# Mutational analysis of a minibinder against VapC

The target was the tRNA(fMet)-specific endonuclease VapC from Eubacteriales.

Target sequence: MKSNYICLDTSVFVKVLVEEEDSDKATSLMKNIIQSGQLIVLPSFAWAEVGTVLRKKRRRKELAIQEADDFWLEFRQFPGVEYLSDELLMDRAWKISRYFDMPTLYDAAFLAVAEIVKERTGEICEFWTADQRLVDQLNGRKDYVRWLKE

Starting binder sequence: HDPNSPEGRARRRKEMMRQLAEILNNHILIRNATKRTDDPAILRELLRAVQRLERELARIMAANPDLVDEAARRIAAFLYKMMRQLRRMIAAS

Here is the predicted structure of the unmutated complex.
Amino acid sequence: MKSNYICLDTSVFVKVLVEEEDSDKATSLMKNIIQSGQLIVLPSFAWAEVGTVLRKKRRRKELAIQEADDFWLEFRQFPGVEYLSDELLMDRAWKISRYFDMPTLYDAAFLAVAEIVKERTGEICEFWTADQRLVDQLNGRKDYVRWLKE
Amino acid sequence: HDPNSPEGRARRRKEMMRQLAEILNNHILIRNATKRTDDPAILRELLRAVQRLERELARIMAANPDLVDEAARRIAAFLYKMMRQLRRMIAAS
């Protein structure tokens, strides 16, 4: 059944904005998201994560100053993005992080968004990532997780 | 077929979303190509391509005023910004 919701890791969203390895896959995924009318649901801190990646790329001189500004604006204006902010998100992210022994809560929060959306709407919310380390760490235990490079 | 029936609106909406997705995809490709070049001849070709996308989006929105949503308006803004950027780059070349 086609879901109305999808969650994207920062690694995937950045590939839509900045041309890098597998950007063709990320752009194709985004085309499908828009065509299907799906809403991209993110944890409320996700804008800071995207911004941090763009700032790091600027500081490493991989982007010109204006390029980083332009990508930031494009992200801020990107269609179909909604943020989830909820007390249950915090506790779910903590539990996921503890179970997989993650070094931070950020990845776990994206997983938690997908799980809470499913619980609230009854619709599967896929979580897409380009991060091989995360996919390996999860070891197939989260059936809603999709790896961009596959 | 009545384009304003529930079934007709659903068909028009599905086709409009397909067209919006294609336009956004093409915008991304043009944006990436713009970052890879300083050649004014190539920049002018890219500008013409964005202008064609803008005209196509305008036609879609005009033909389906009841279906225009935030996605269509955000994509229109991306195209407008891209045209402005290309004009500036051409002028500086």

All structures and effects on binding were computational predictions, and none was measured.

## Positions facing target K31, Q35 and P79

The A21T/N25E/F78W mutant scored far below the starting design, which served as the baseline. Binder A21 had rested against target K31, I34 and Q35, binder N25 against target K31, and binder F78 against target E74, Q77, F78 and P79. The mutant could not be placed reliably on the target. Larger side chains may have crowded these sites, but no single mutation could be blamed.

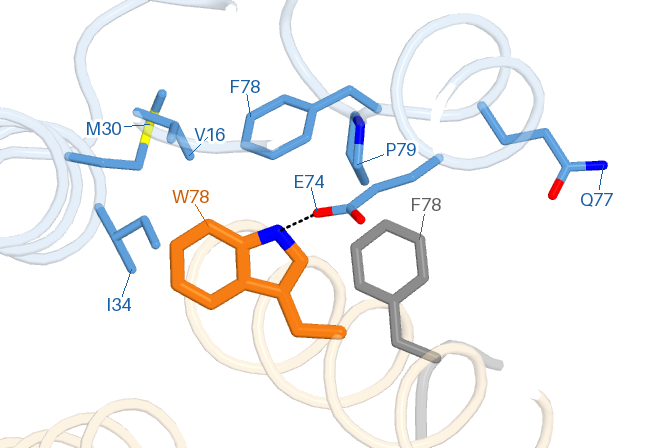
Binder F78W near target E74, Q77, F78 and P79, with the old side chain in gray, the new one in orange and target residues in blue. Here and below, any dashes link polar atoms that lie close in one sampled model; only those that persist from model to model count as bonds in the text.

R74A scored above the baseline and was carried forward. On binder helix 3, the arginine had lain against target Q77 and P79. Alanine retained the P79 contact, and binder A71 now reached that proline too. A short side chain probably let the helix settle more easily against this target loop.

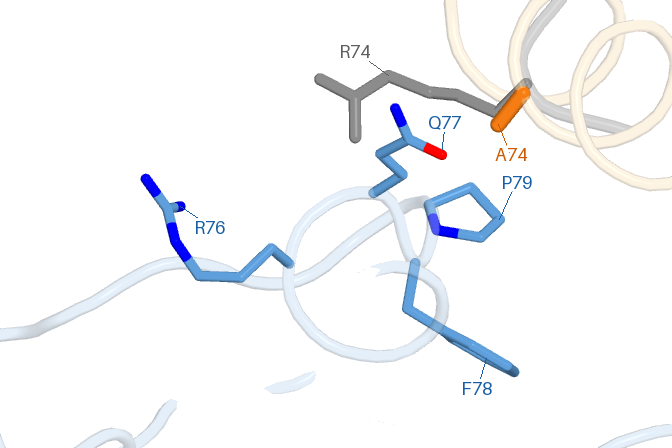
Binder R74A beside target R76, Q77, F78 and P79.

R18H/N25Q/R31M, all on helix 1, scored below the new baseline. Binder H18 left target Q35 for a hydrogen bond to the G37 backbone, while binder Q25 left target K31 for M30, I34 and the T27 backbone. Binder R31 had hydrogen-bonded to the backbone of target V16 and L17 and formed a salt bridge with E74. Methionine can do neither and simply lay against target D70, F71 and E74. The binder also shifted, so the cost of losing those polar contacts could not be isolated.

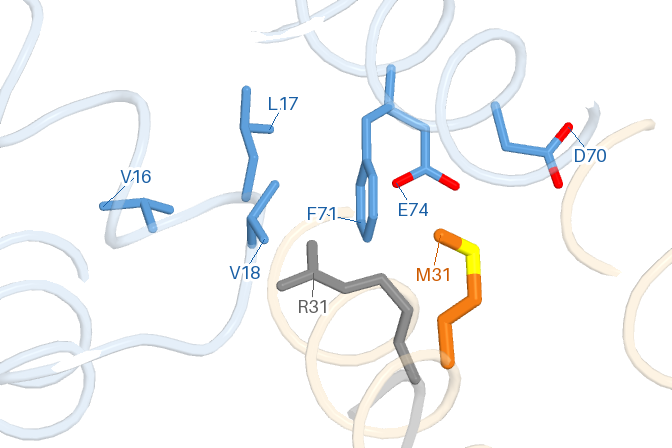
Binder R31M among target V16, L17, D70, F71 and E74.

With M17W/R18L/A71F, the design scored far below the baseline. Binder M17 had contacted target Q35 and S36, binder R18 target Q35, and binder A71 target P79. No dependable arrangement was predicted for the mutant. Bulky rings introduced on both helices may have obstructed the approach, although the loss of R18 could also have contributed.

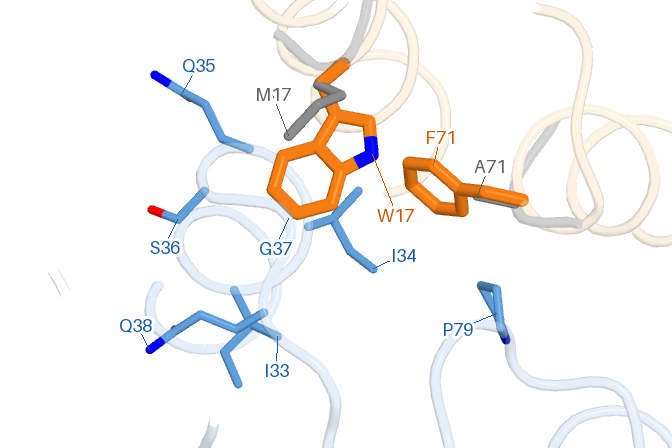
Binder M17W and A71F superimposed on the earlier design's pose, near target I34, Q35, S36 and P79.

## Helix 1 opposite target T27 and F71

The single mutant I28Y scored below the baseline. Tyrosine preserved the isoleucine's contact with target T27 and extended to V16, but binder K35 lost its packing against target E67 and F71. The larger ring apparently gained local contact at the expense of the fit farther along the helix.

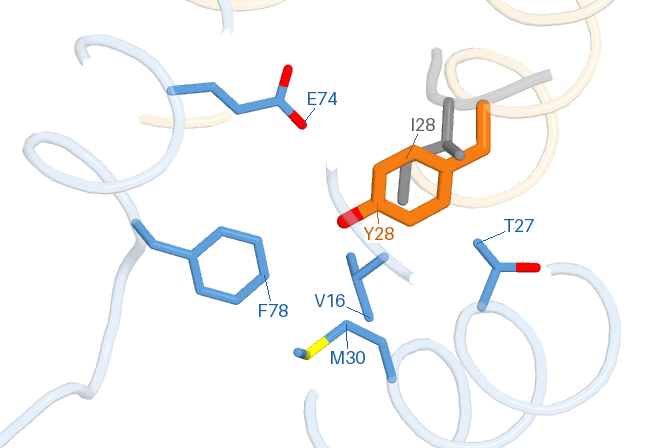
Binder I28Y near target V16, T27 and M30.

K35L scored far below the baseline. The binder lysine had lain along target E67 and F71, and with leucine the complex could no longer be modelled with confidence. Lysine offers both a flexible hydrocarbon stem for an aromatic neighbor and a positive tip for nearby acids. Leucine, shorter and uncharged, probably could not suit this mixed surface.

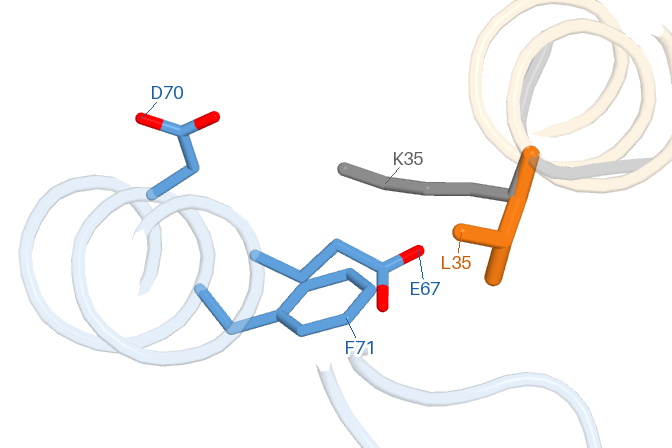
Binder K35L superimposed on the earlier design's pose, beside target E67, D70 and F71.

## The nonpolar surface around target I34 and F78

N25L/A71L/K81N scored above the baseline and replaced it. Whereas binder N25 had contacted only target K31, leucine spanned M30, K31 and I34. Binder L71 added target Q77 to the existing P79 contact, and binder N81 made no stable contact where lysine had grazed target L73. The binder repositioned, leaving target Q35 and bringing its R18, A21 and L29 onto target I34, P79 and T27, respectively. Matching leucine to a nonpolar helix face was a plausible source of the gain, though it was not tested alone.

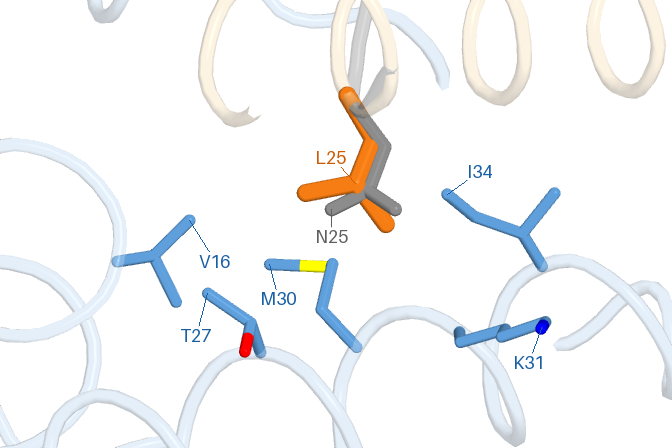
Binder N25L near target M30, K31 and I34, with the old binder superimposed on the new pose.

L24I/R31I/A74Q scored about level with this baseline and was not retained. Binder I24 kept the leucine's contact with target F78 and added E74 and P79, and binder Q74 added a hydrogen bond to target Q77. Binder I31 still touched target F71 but gave up the L17 backbone bond and the E74 salt bridge. Either the gains offset these losses, or the arginine mattered less than its contacts suggested.

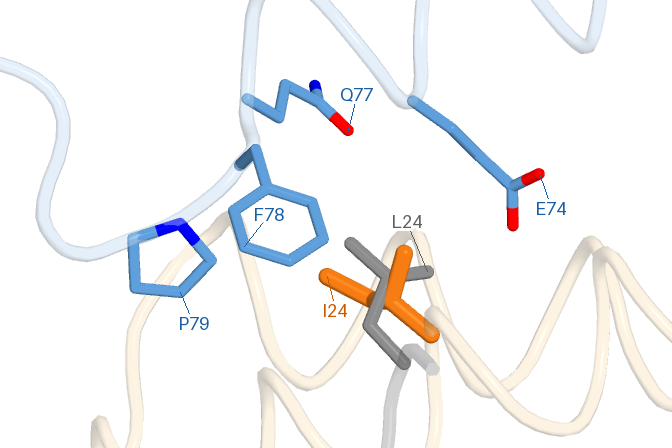
Binder L24I facing target E74, Q77, F78 and P79.

The K14A/L25M/L29I combination scored below the baseline. Binder K14 had only brushed target G37, and alanine made no lasting contact. Binder M25 lay against target T27 and K31, without the leucine's hold on M30 and I34, while binder I29 lost target T27. The binder moved, gaining a salt bridge from its E22 to target K31 but separating its L24 from target F78. Poorer nonpolar packing may have outweighed the new ion pair.

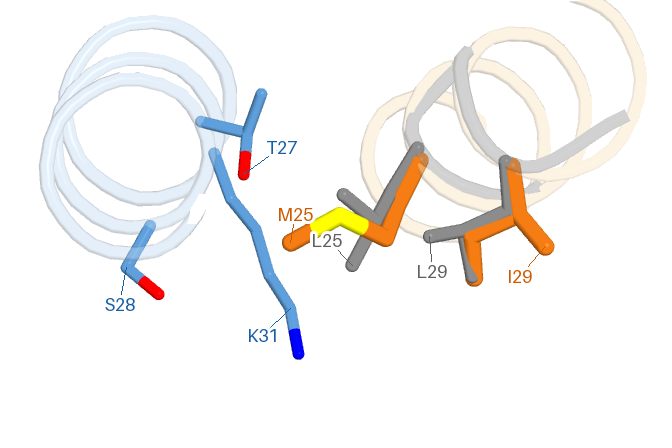
Binder L25M and L29I near target T27, S28 and K31, with the old binder superimposed on the new pose.

L20E/L29A/E70R also scored below the baseline. Binder E20 lost the leucine's marginal contact with target P79, and binder A29 no longer reached target T27. Binder R70, like the glutamate before it, only skimmed target Q77. Both substitutions of binder L29 thus removed its T27 contact, suggesting a useful role for leucine, although each came with other mutations.

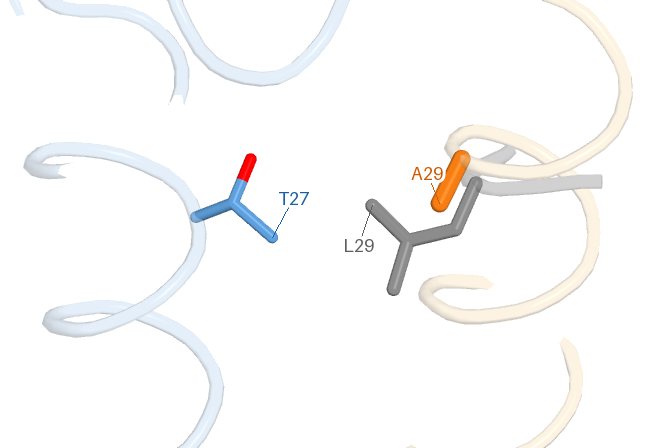
Binder L29A opposite target T27.

L20W/L24Q/R31E scored on a par with the baseline, which was kept. Binder W20 packed against target P79 more fully than leucine had, and binder Q24 retained target F78 while adding P79 and a hydrogen bond to the E74 backbone. Binder E31 replaced the arginine's salt bridge with a negative charge close to target D70 and E74, and binder H27 lost its hydrogen bond to that glutamate. The added contacts around the proline may have compensated for the expected repulsion.

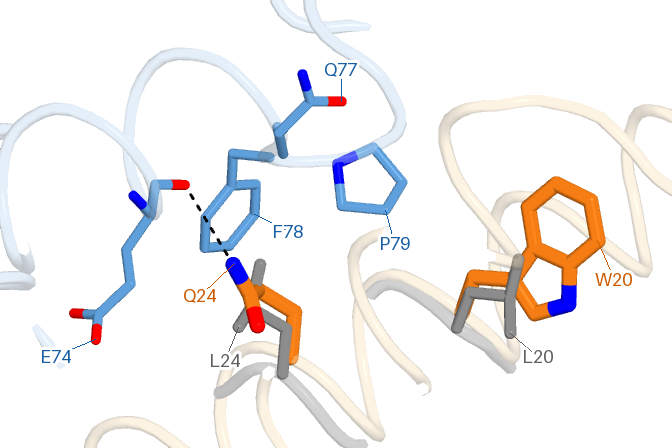
Binder L24Q and L20W beside target E74, Q77, F78 and P79.

## Contacts with target Q77 and the neighboring helices

L71A/Y80R/N81K scored above the baseline and was adopted, restoring the starting residues at binder positions 71 and 81. In place of the leucine's packing against target Q77 and P79, binder A71 hydrogen-bonded to Q77 through its backbone. Binder K81 formed a salt bridge with target D70, where asparagine had lacked a partner. Binder M17 and L20 also settled onto target P79, with M17 reaching G80. Charge pairing and a closer fit to the loop could account for the gain. Neither residue at binder position 80 made a persistent contact, leaving its role unexplained.

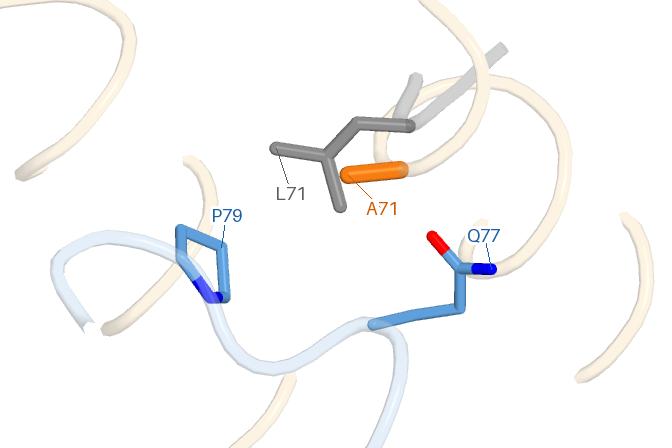
Binder L71A next to target Q77 and P79.

On this baseline, I28Y again scored below its parent. Binder I28 had by now come to rest against target E74. Tyrosine kept that contact, hydrogen-bonded to the E74 backbone and added target V16, L17 and F78, but binder M17 lost target G80. As before, the ring seemed to disturb the wider fit despite its richer local contacts.

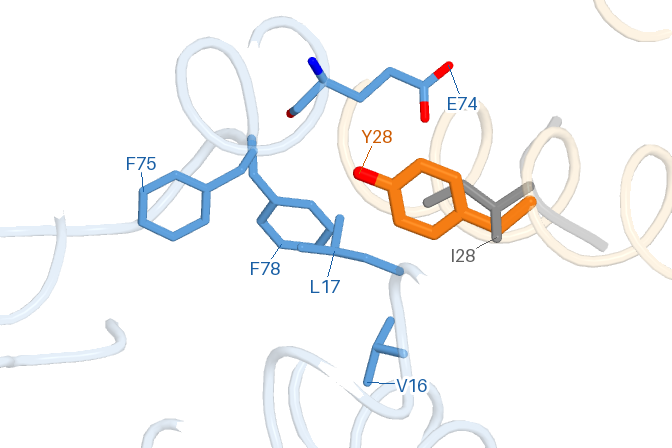
Binder I28Y among target V16, L17, E74 and F78.

L25N/N32F/E70D scored about the same as the baseline and was set aside. Binder N25 kept target I34 but lost T27, M30 and K31, and the shorter binder D70 lost the hydrogen bond to target Q77. Binder F32, however, extended the asparagine's contact with target E19 to L17 and V18. This aromatic packing may have balanced the losses, and leucine at binder position 25 was dispensable in this combination.

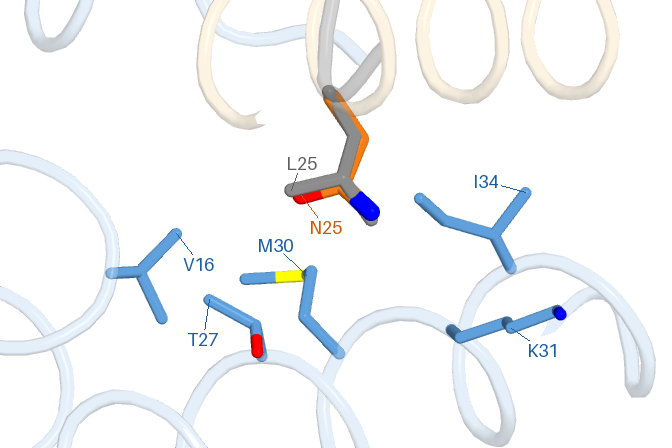
Binder L25N facing target T27, M30, K31 and I34.

For E22Q, the design scored level with the baseline, and the mutation was not kept. Binder E22 had made only glancing contact with target I34, whereas glutamine packed against it. Neither that contact nor the negative charge appeared to matter much in this arrangement.

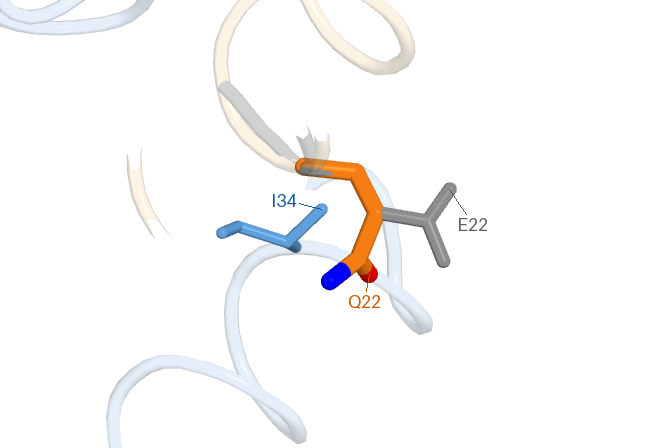
Binder E22Q beside target I34.

A71K scored about even with the baseline, which remained in place. The alanine's backbone hydrogen bond to target Q77 gave way to a lysine bond to the target R76 backbone and packing along Q77 and P79. Binder I75 also reached target P79. The site evidently tolerated a long, flexible side chain, without a predicted gain in binding.

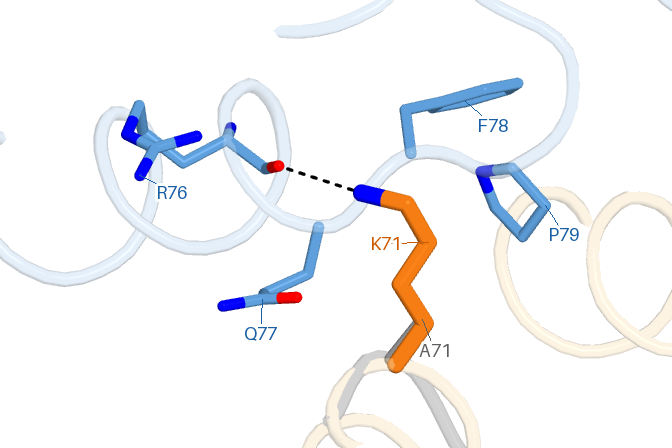
Binder A71K near target R76, Q77, F78 and P79.

## The interface as a whole

The best design came from the L71A/Y80R/N81K mutant and differed from the start by N25L/R74A/Y80R. It scored far above the starting design, and its interface was predicted with confidence.

Final binder sequence: HDPNSPEGRARRRKEMMRQLAEILLNHILIRNATKRTDDPAILRELLRAVQRLERELARIMAANPDLVDEAARAIAAFLRKMMRQLRRMIAAS

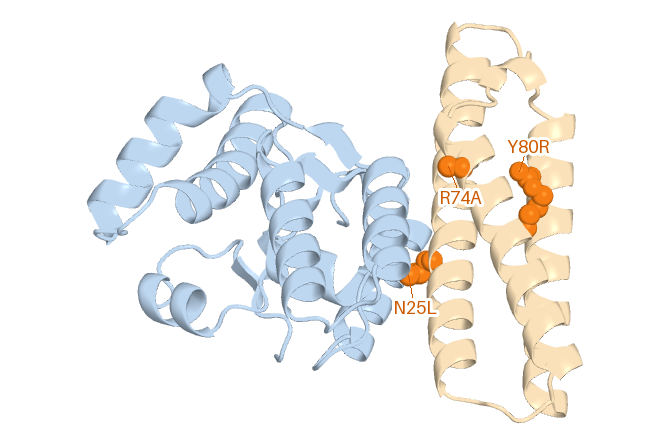
The final complex, with the target in pale blue, the binder in pale orange and side chains that differ from the start as orange spheres.

The predictions favored a nonpolar face on binder helix 1. Leucines at positions 25 and 29 covered the target helix from T27 to I34, while binder M17, L20, A21 and L24 met the target loop from F78 to G80. On helix 3, alanine was preferred to arginine at position 74, the only gain traced to a single mutation. Position 71 accepted alanine or lysine, and binder F78 lay against target L73 and E74.

Around this core, the favored design paired basic side chains with the target's acids: binder K35 with target E67, K81 with D70, R36 with E19 and R31 with E74. Support was strongest for lysine at position 35, whereas R31 could be replaced without net cost when other mutations added contacts.

The predictions argued most directly against leucine at binder position 35 and tyrosine at position 28. With less certainty, because the mutations came in groups, they also disfavored replacing L29 and the combinations that placed larger residues at 17 and 71 or at 21 and 78. Added local contact was not enough on its own, and side chains that let both helices sit well against the target appeared to fare best.